Researcher: The target is a bacterial acetyltransferase: MYANFNLTLVDDTYIYIGNSVMIGPNVTIATAGHPIEPGLRREVAQFNIPVHIEDNVWIGANSVVLPGVTIGENSVIGAGSVVTKDIPSNVVAVGNPCRVLREIGEHDREFYFKDRKVEGNVYSDQEEA

The starting minibinder is: MWNINLRRDEDGRLYLILTRDGEVVYQSEPGITQEEAADIAEEVINENSKSRVTLKGLTMVLN

The two are predicted to dock like this:
Amino acid sequence: MYANFNLTLVDDTYIYIGNSVMIGPNVTIATAGHPIEPGLRREVAQFNIPVHIEDNVWIGANSVVLPGVTIGENSVIGAGSVVTKDIPSNVVAVGNPCRVLREIGEHDREFYFKDRKVEGNVYSDQEEA
Amino acid sequence: MWNINLRRDEDGRLYLILTRDGEVVYQSEPGITQEEAADIAEEVINENSKSRVTLKGLTMVLN
Repeated sequence: MYANFNLTLVDDTYIYIGNSVMIGPNVTIATAGHPIEPGLRREVAQFNIPVHIEDNVWIGANSVVLPGVTIGENSVIGAGSVVTKDIPSNVVAVGNPCRVLREIGEHDREFYFKDRKVEGNVYSDQEEA
Repeated sequence: MWNINLRRDEDGRLYLILTRDGEVVYQSEPGITQEEAADIAEEVINENSKSRVTLKGLTMVLN
């Protein structure tokens, strides 16, 4: 099996990606769209709105970020999400449409992923050897 | 529209393919890092586009 990474940028205007951002494969970041009203769309109208991905954001695989979205720092976007609106800082957000699931907090420091507990060195399997 | 594609050759070495509107405009030699790929992608896109992207802080998470 071959590992691949694929990122699509619809860069009709600026895409800003901050520091320490992690993006999984098959993500699309779009800055361009067309009007919802059919008459405007028939005129080949297009709008372009920048996207901002702030520092330390993690965007899960197979997500789509729509034009004009800002994803606030430290936030996690669950895999397969469609981000239609700004996401505040320090949250976990998931789904289509992407919605805030919860704030990142003390639980996440204690349980680093789902029910997997932080134990000393973060490597629980090291203690099993 | 740009596509940033990282692939591995048969020896597991990374290489970058950049396409614009479905056509390859850049392909690296194998053996680059994902950080080098992000830097190259930023440079190539910004030299060949009316808009600008910033990619220097990005980690492209591989499968």

Modeller: Every structure and binding effect here is a computational prediction, not a measurement.

Researcher: Take N5F/L6F/M60W. Binder Asn5 grazes target Phe5 and Asn6. Binder Leu6 and Met60 both rest against that Phe5, with Leu6 also hydrogen-bonded to its backbone. Does this design gain or lose affinity?

Modeller: It loses predicted affinity, so the start remains the baseline. The binder's new Phe5 meets target Asn6, Phe6 keeps the leucine's contacts, and Trp60 adds target Leu7. The rings may crowd the site, but no single replacement can be blamed.

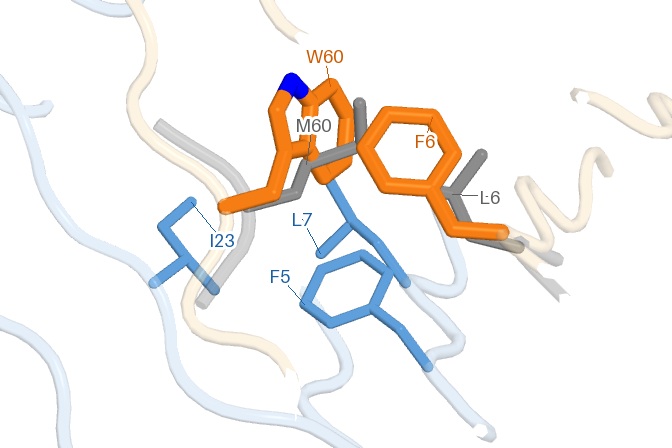
L6F/M60W beside target Phe5, Leu7 and Ile23, with old side chains gray, new ones orange and target residues blue. Each close-up shows one of several predicted models, with close polar atoms joined by dashes; the text follows the consensus of the predictions, so the two can differ.

Researcher: L58N changes a binder loop leucine that lies against target Ile17, Val21 and Ile23. Is it a weaker or stronger partner?

Modeller: Stronger, the predictions suggest, and it becomes the baseline. Asn58 only brushes target Val21 and Met22. Elsewhere, binder Met1, Lys50 and Ser51 gain contacts with target Asp11, Tyr14 and Ile15 respectively, while binder Ser49 and Ser51 lose hydrogen bonds to Asp11. The benefit may come from this resettling, since the local contacts don't explain it.

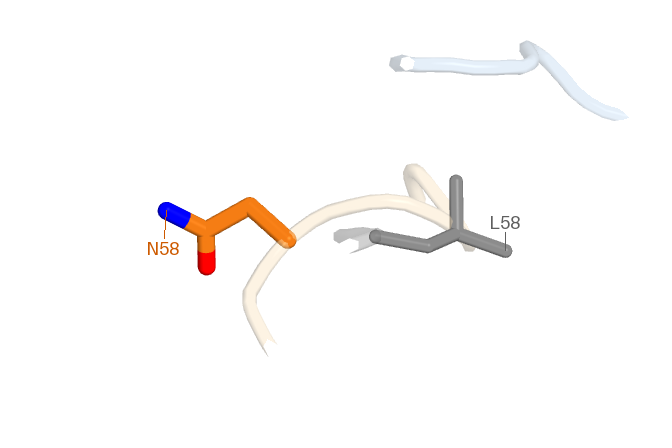
L58N, with the old binder laid onto the new pose.

Researcher: Binder Met60, in the same loop, leans on target Phe5. Is M60F bad news for binding?

Modeller: Yes, predicted binding suffers. Phe60 still meets target Phe5, but binder Lys50 and Ser51 lose their hold on target Tyr14 and Ile15. A flexible methionine may fit here better than a rigid ring.

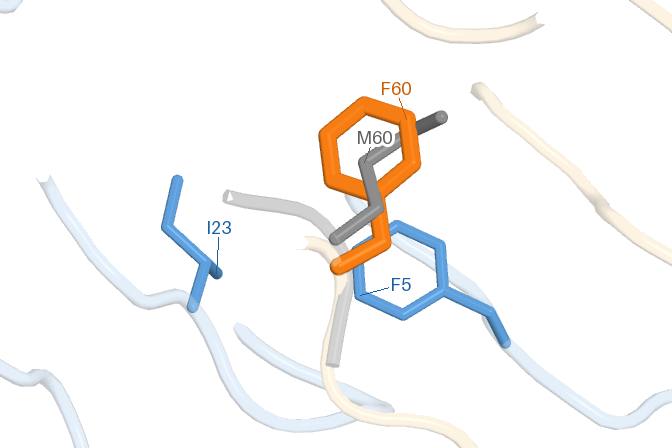
M60F with target Phe5 and Ile23.

Researcher: Binder Ile40, in the helix, has no lasting target contact, Asn58 skims target Val21 and Met22, and Met60 sits against target Phe5. Explain what I40R/N58L/M60F does to binding.

Modeller: It impairs modelled binding. Arg40 makes no stable contact, Leu58 meets target Val21 and Ile23, and Phe60 stays on target Phe5. M60F is unfavorable alone, so it plausibly contributes.

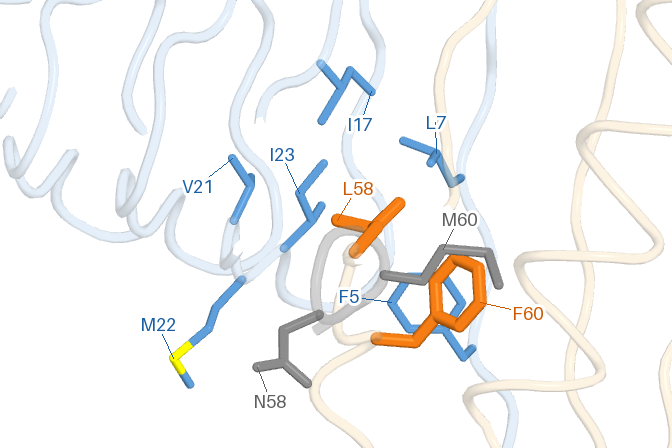
N58L/M60F near target Phe5, Val21 and Ile23, with the old binder laid onto the new pose.

Researcher: Binder Glu35 and Ile40 in the helix, and Gly57 in a loop, all lack a steady partner on the target. Suppose I say E35D/I40R/G57N impairs recognition. True?

Modeller: True, predicted recognition is severely impaired. The binder has no reliable placement, so there are no new contacts to read. The helix replacements might disturb its own fold, but the effects can't be separated.

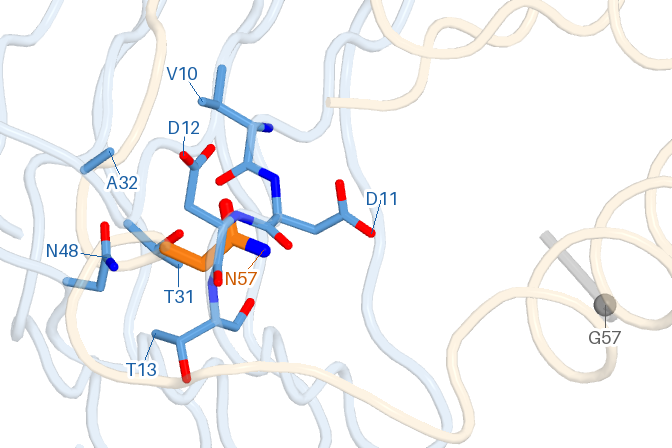
G57N laid onto the baseline pose, with target residues including Val10, Asp11, Asp12 and Thr13.

Researcher: I45K replaces a binder helix residue that lightly touches target Leu9. Is affinity gained or lost?

Modeller: Much of the predicted affinity is lost, and no trustworthy bound arrangement emerges. Ile45 may support the binder's core beside a hydrophobic part of the target, where burying a charge would be costly.

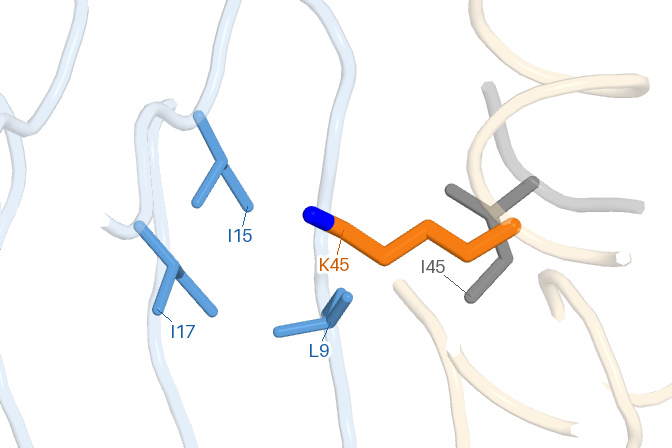
I45K laid onto the baseline pose, with target Leu9, Ile15 and Ile17.

Researcher: On the binder's strands, Asn5 grazes target Phe5 and Asn6, and Val53 presses on target Ile17. Its loop residue Val61 contacts target Met22 and Ile23, pairing backbones with the latter. Is N5I/V53F/V61L a weaker or stronger partner?

Modeller: Weaker, by prediction. Ile5 makes only glancing contacts and Phe53 reaches target Leu9 as well as Ile17, but Leu61 loses the valine's close packing and backbone bond. That loss may be the cause, though it isn't isolated.

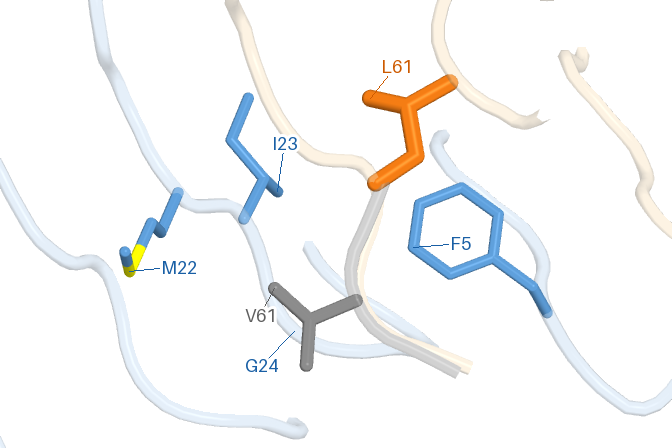
V61L with target Phe5, Met22, Ile23 and Gly24.

Researcher: Binder loop residue Thr59 nestles against target Val21 and Ile23 and hydrogen-bonds to their backbones. Is T59I bad news?

Modeller: Yes, computed binding suffers greatly, and the binder's position becomes uncertain. Isoleucine keeps threonine's branching but has no hydroxyl, so it probably gives up the bond to target Val21 with nothing in its place.

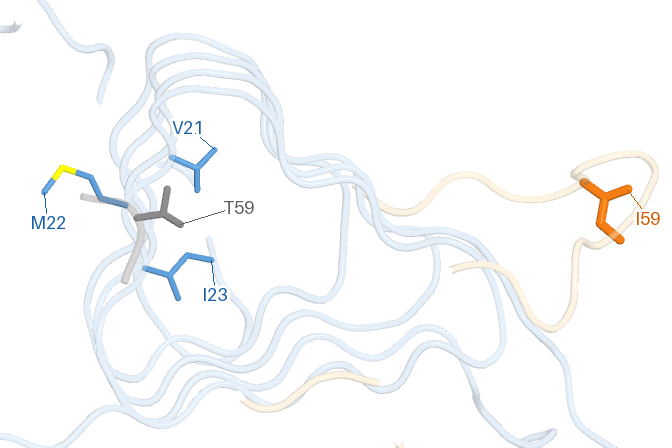
T59I laid onto the baseline pose, with target Val21, Met22 and Ile23.

Researcher: On the binder's strands, Arg7 brushes target Tyr2, Ala3 and Asn4, and Leu55 has no persistent target contact. Its loop residue Leu62 rests on target Asn4 and Phe5. What does R7K/L55M/L62V do to binding?

Modeller: It sharply impairs predicted binding, leaving no dependable pose. Each replacement is chemically conservative, and without contacts to inspect, the cause stays open.

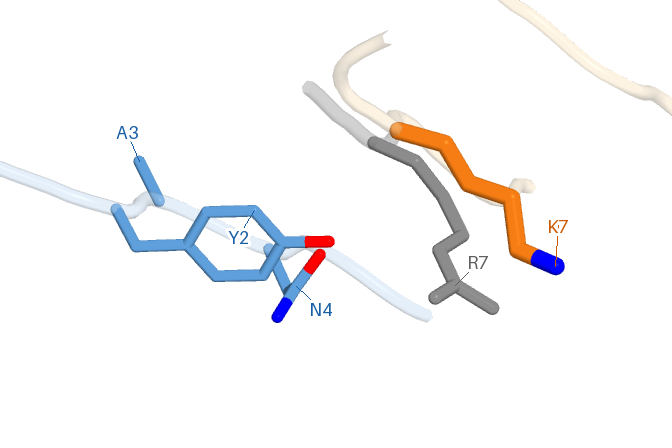
R7K laid onto the baseline pose, with target Tyr2, Ala3 and Asn4.

Researcher: V61Y changes the binder valine that touches target Met22 and pairs with target Ile23. It would impair recognition: true or false?

Modeller: True, and heavily, in the predictions. Tyr61 holds no lasting contact with the target, so both packing and backbone pairing go. The large ring probably can't fit where valine lets the backbones approach.

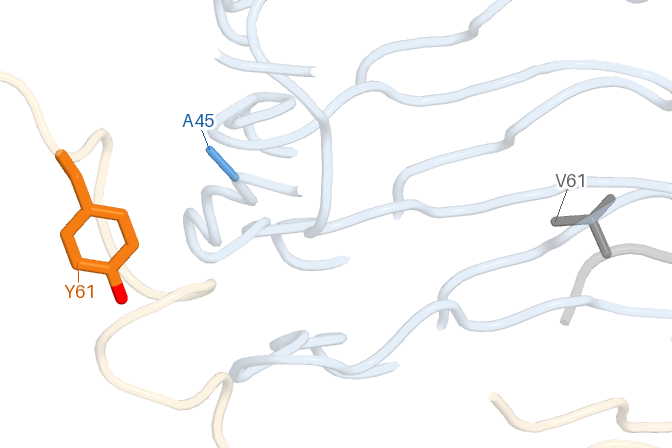
V61Y with target Ala45, the old binder laid onto the new pose.

Researcher: L62N replaces the binder leucine lying on target Asn4 and Phe5. Tell me whether it gains or loses affinity.

Modeller: It is predicted to lose a great deal. Asn62 only skims target Ala3, Asn4 and Pro25, and no longer covers Phe5. The two side chains are similar in size, which suggests that leucine's hydrophobic surface is what suits the aromatic ring.

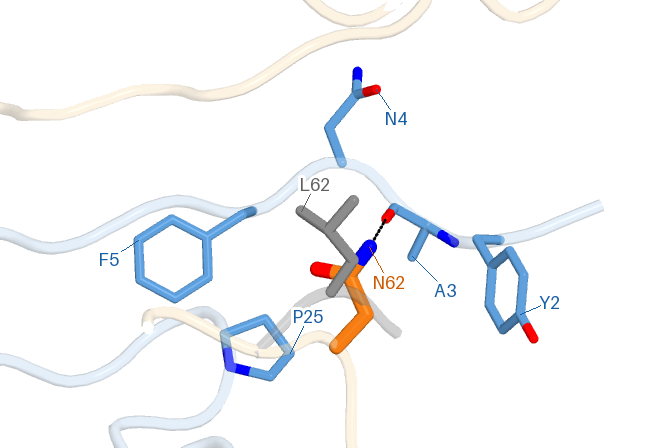
L62N with target Ala3, Asn4, Phe5 and Pro25.

Researcher: Trp2, on the binder's first strand, pairs backbones with target Leu9, and both touches and hydrogen-bonds to target Asp11. Does W2Y make a weaker or stronger partner?

Modeller: A far weaker one, as modelled, with no settled placement. Tyrosine is also aromatic and can donate a hydrogen bond, but its different shape may not reproduce tryptophan's fit against target Asp11.

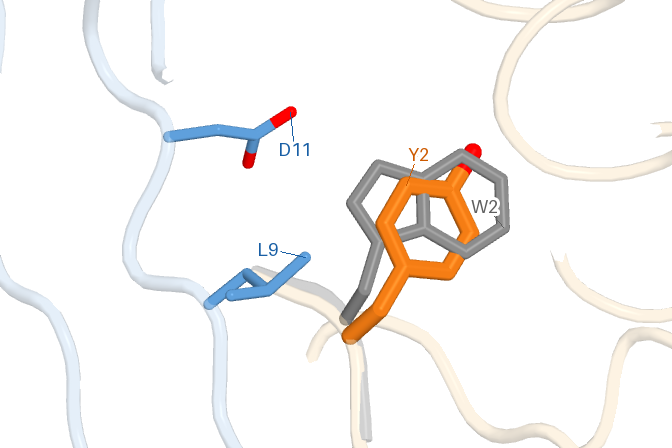
W2Y laid onto the baseline pose, with target Leu9 and Asp11.

Researcher: In the binder loop, Gly57 has no regular target contact, Asn58 grazes target Val21 and Met22, and Thr59 bonds to target Val21 and Ile23. Is G57N/N58L/T59R bad news for binding?

Modeller: No, good news: predicted binding rises greatly, and this becomes the baseline. Asn57 hydrogen-bonds to target Asn19, and Leu58 meets target Ile23. Arg59 lies along target Met22 and pairs backbones with target Val21 and Ile23, so it holds Val21 without a hydroxyl. Farther off, binder Arg20 gains a salt bridge and Arg52 a backbone hydrogen bond to target Asp11, while binder Trp2 settles on target Leu9. The loop may now align the whole binder better, but the credit belongs to the combination.

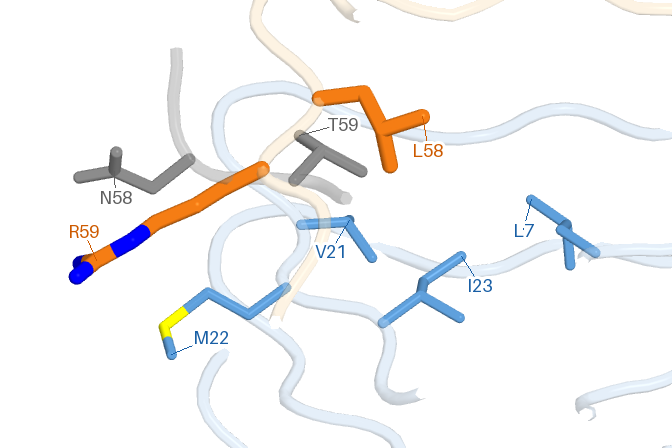
N58L/T59R with target Leu7, Val21, Met22 and Ile23.

Researcher: Thr54, on the binder's fourth strand, pairs backbones with target Ile15 and Ile17. Explain what T54V does to binding.

Modeller: It leaves computed binding about unchanged, so the baseline keeps threonine. Val54 preserves the pairing and adds contact with target Tyr16. Both branched side chains suit a strand, and the backbone seems to do the main work.

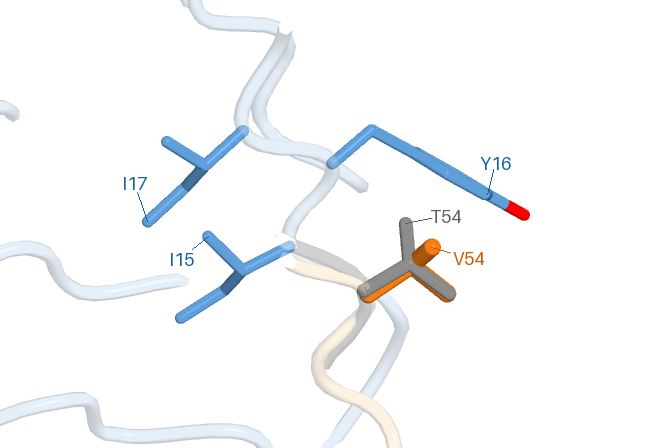
T54V with target Ile15, Tyr16 and Ile17.

Researcher: Binder Met60 still rests on target Phe5. On this baseline, M60F would impair recognition. True?

Modeller: True, recognition is expected to fall steeply. Phe60 keeps the local contact, but binder Met1, Trp2 and Asn3 lose interactions with target Asp11, Leu9 and Leu7 respectively. Accommodating the ring may shift the binder and loosen its first strand.

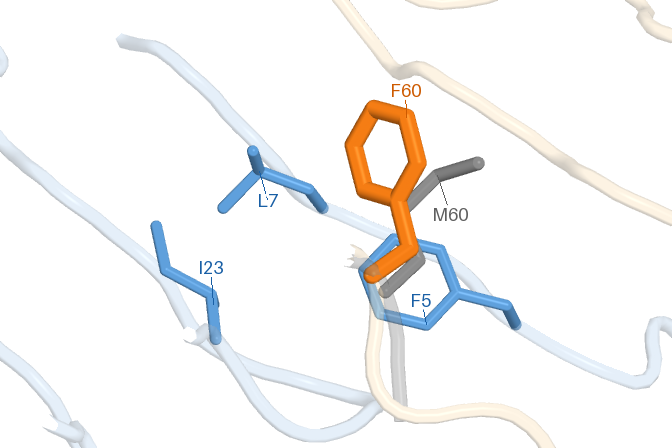
M60F with target Phe5, Leu7 and Ile23.

Researcher: N63H changes the binder's C-terminal residue, which sits against target Pro25. Does affinity rise or fall?

Modeller: Predicted affinity falls a long way. His63 still touches target Pro25, so the local contact doesn't explain it. Binder Asn3 loses hydrogen bonds to target Asn6 and Leu7, and binder Arg52 loses its backbone bond to the target's Asp11 side chain, suggesting an indirect effect.

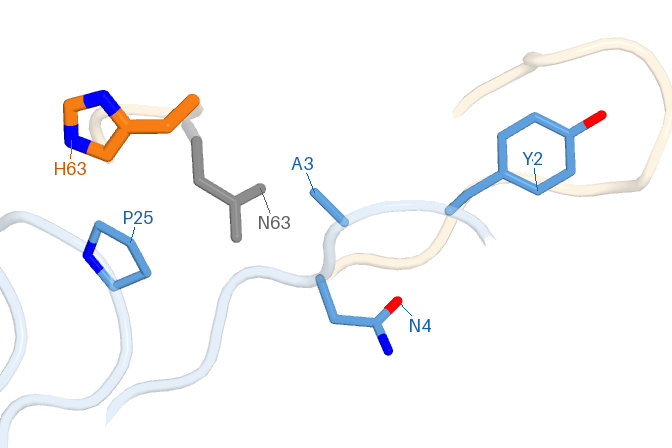
N63H with target Tyr2, Ala3, Asn4 and Pro25.

Researcher: Binder Met1 lies on target Thr8 and Val10, with its backbone bonded to target Asp11. Binder Leu6 pairs with target Asn4 and Phe5 and leans on the latter, while binder Asn63 touches target Pro25. Is M1Q/L6S/N63T a weaker or stronger partner?

Modeller: Apparently neither: predicted binding is about the same, and the baseline stands. Gln1 keeps methionine's contacts. Ser6 retains the backbone pairing and trades packing for extra hydrogen bonds to target Asn4 and Phe5, while Thr63 pairs backbones with target Ala61. These gains may offset packing that is also lost at binder Val61 and Leu62.

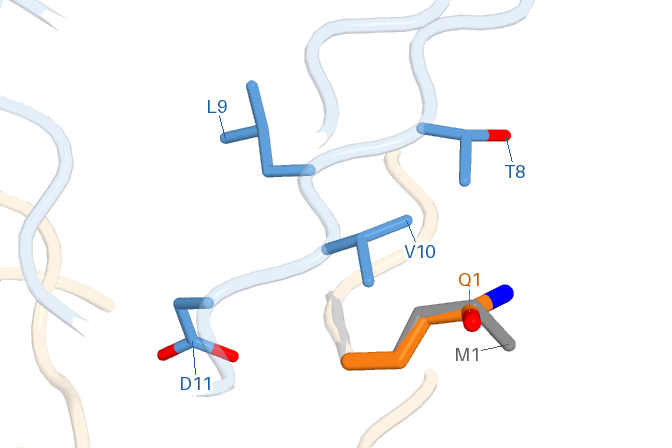
M1Q with target Thr8, Leu9, Val10 and Asp11.

Researcher: Which design is best overall?

Modeller: The one produced by G57N/N58L/T59R: MWNINLRRDEDGRLYLILTRDGEVVYQSEPGITQEEAADIAEEVINENSKSRVTLKNLRMVLN

Because Leu58 is restored, it differs from the start only by G57N/T59R. Its predicted binding is far better than the start's, and its interface is modelled with confidence.

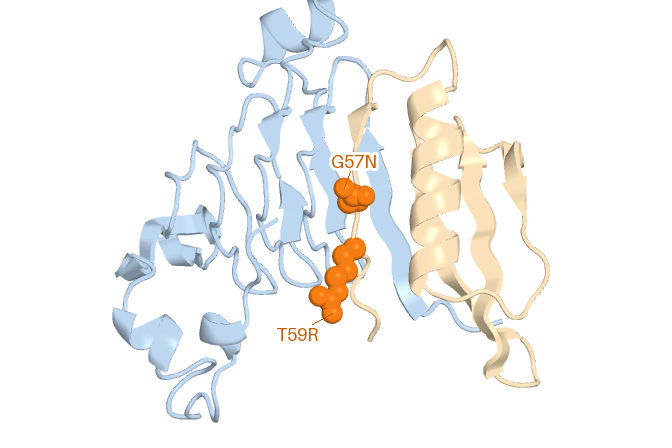
The whole final complex, with the target pale blue, the binder pale orange and the G57N/T59R side chains as orange spheres.

Researcher: What does this target want from a binder?

Modeller: The predictions favor backbone pairing supported by closely fitting side chains. Binder Trp2, Ile4 and Leu6 pair along target Asn4 to Leu9, binder Arg52 and Thr54 along target Ile15 to Ile17, and binder Lys56, Arg59 and Val61 along target Ser20 to Ile23.

In the binder loop, they favor Asn57, Leu58 and Arg59 together: a polar partner for target Asn19, a hydrophobic one for Ile23 and a long side chain beside Met22. The binder does best with flexible Met60 and hydrophobic Leu62 around target Phe5, compact Val61 at target Ile23, and Trp2 beside target Asp11, which also meets the charge of binder Arg20. T54V is tolerated, as is M1Q/L6S/N63T as a set.

On the binder, the predictions argue against aromatic rings at 60 or 61, asparagine at 62, histidine at 63, isoleucine at 59, tyrosine at 2 and lysine at helix position 45.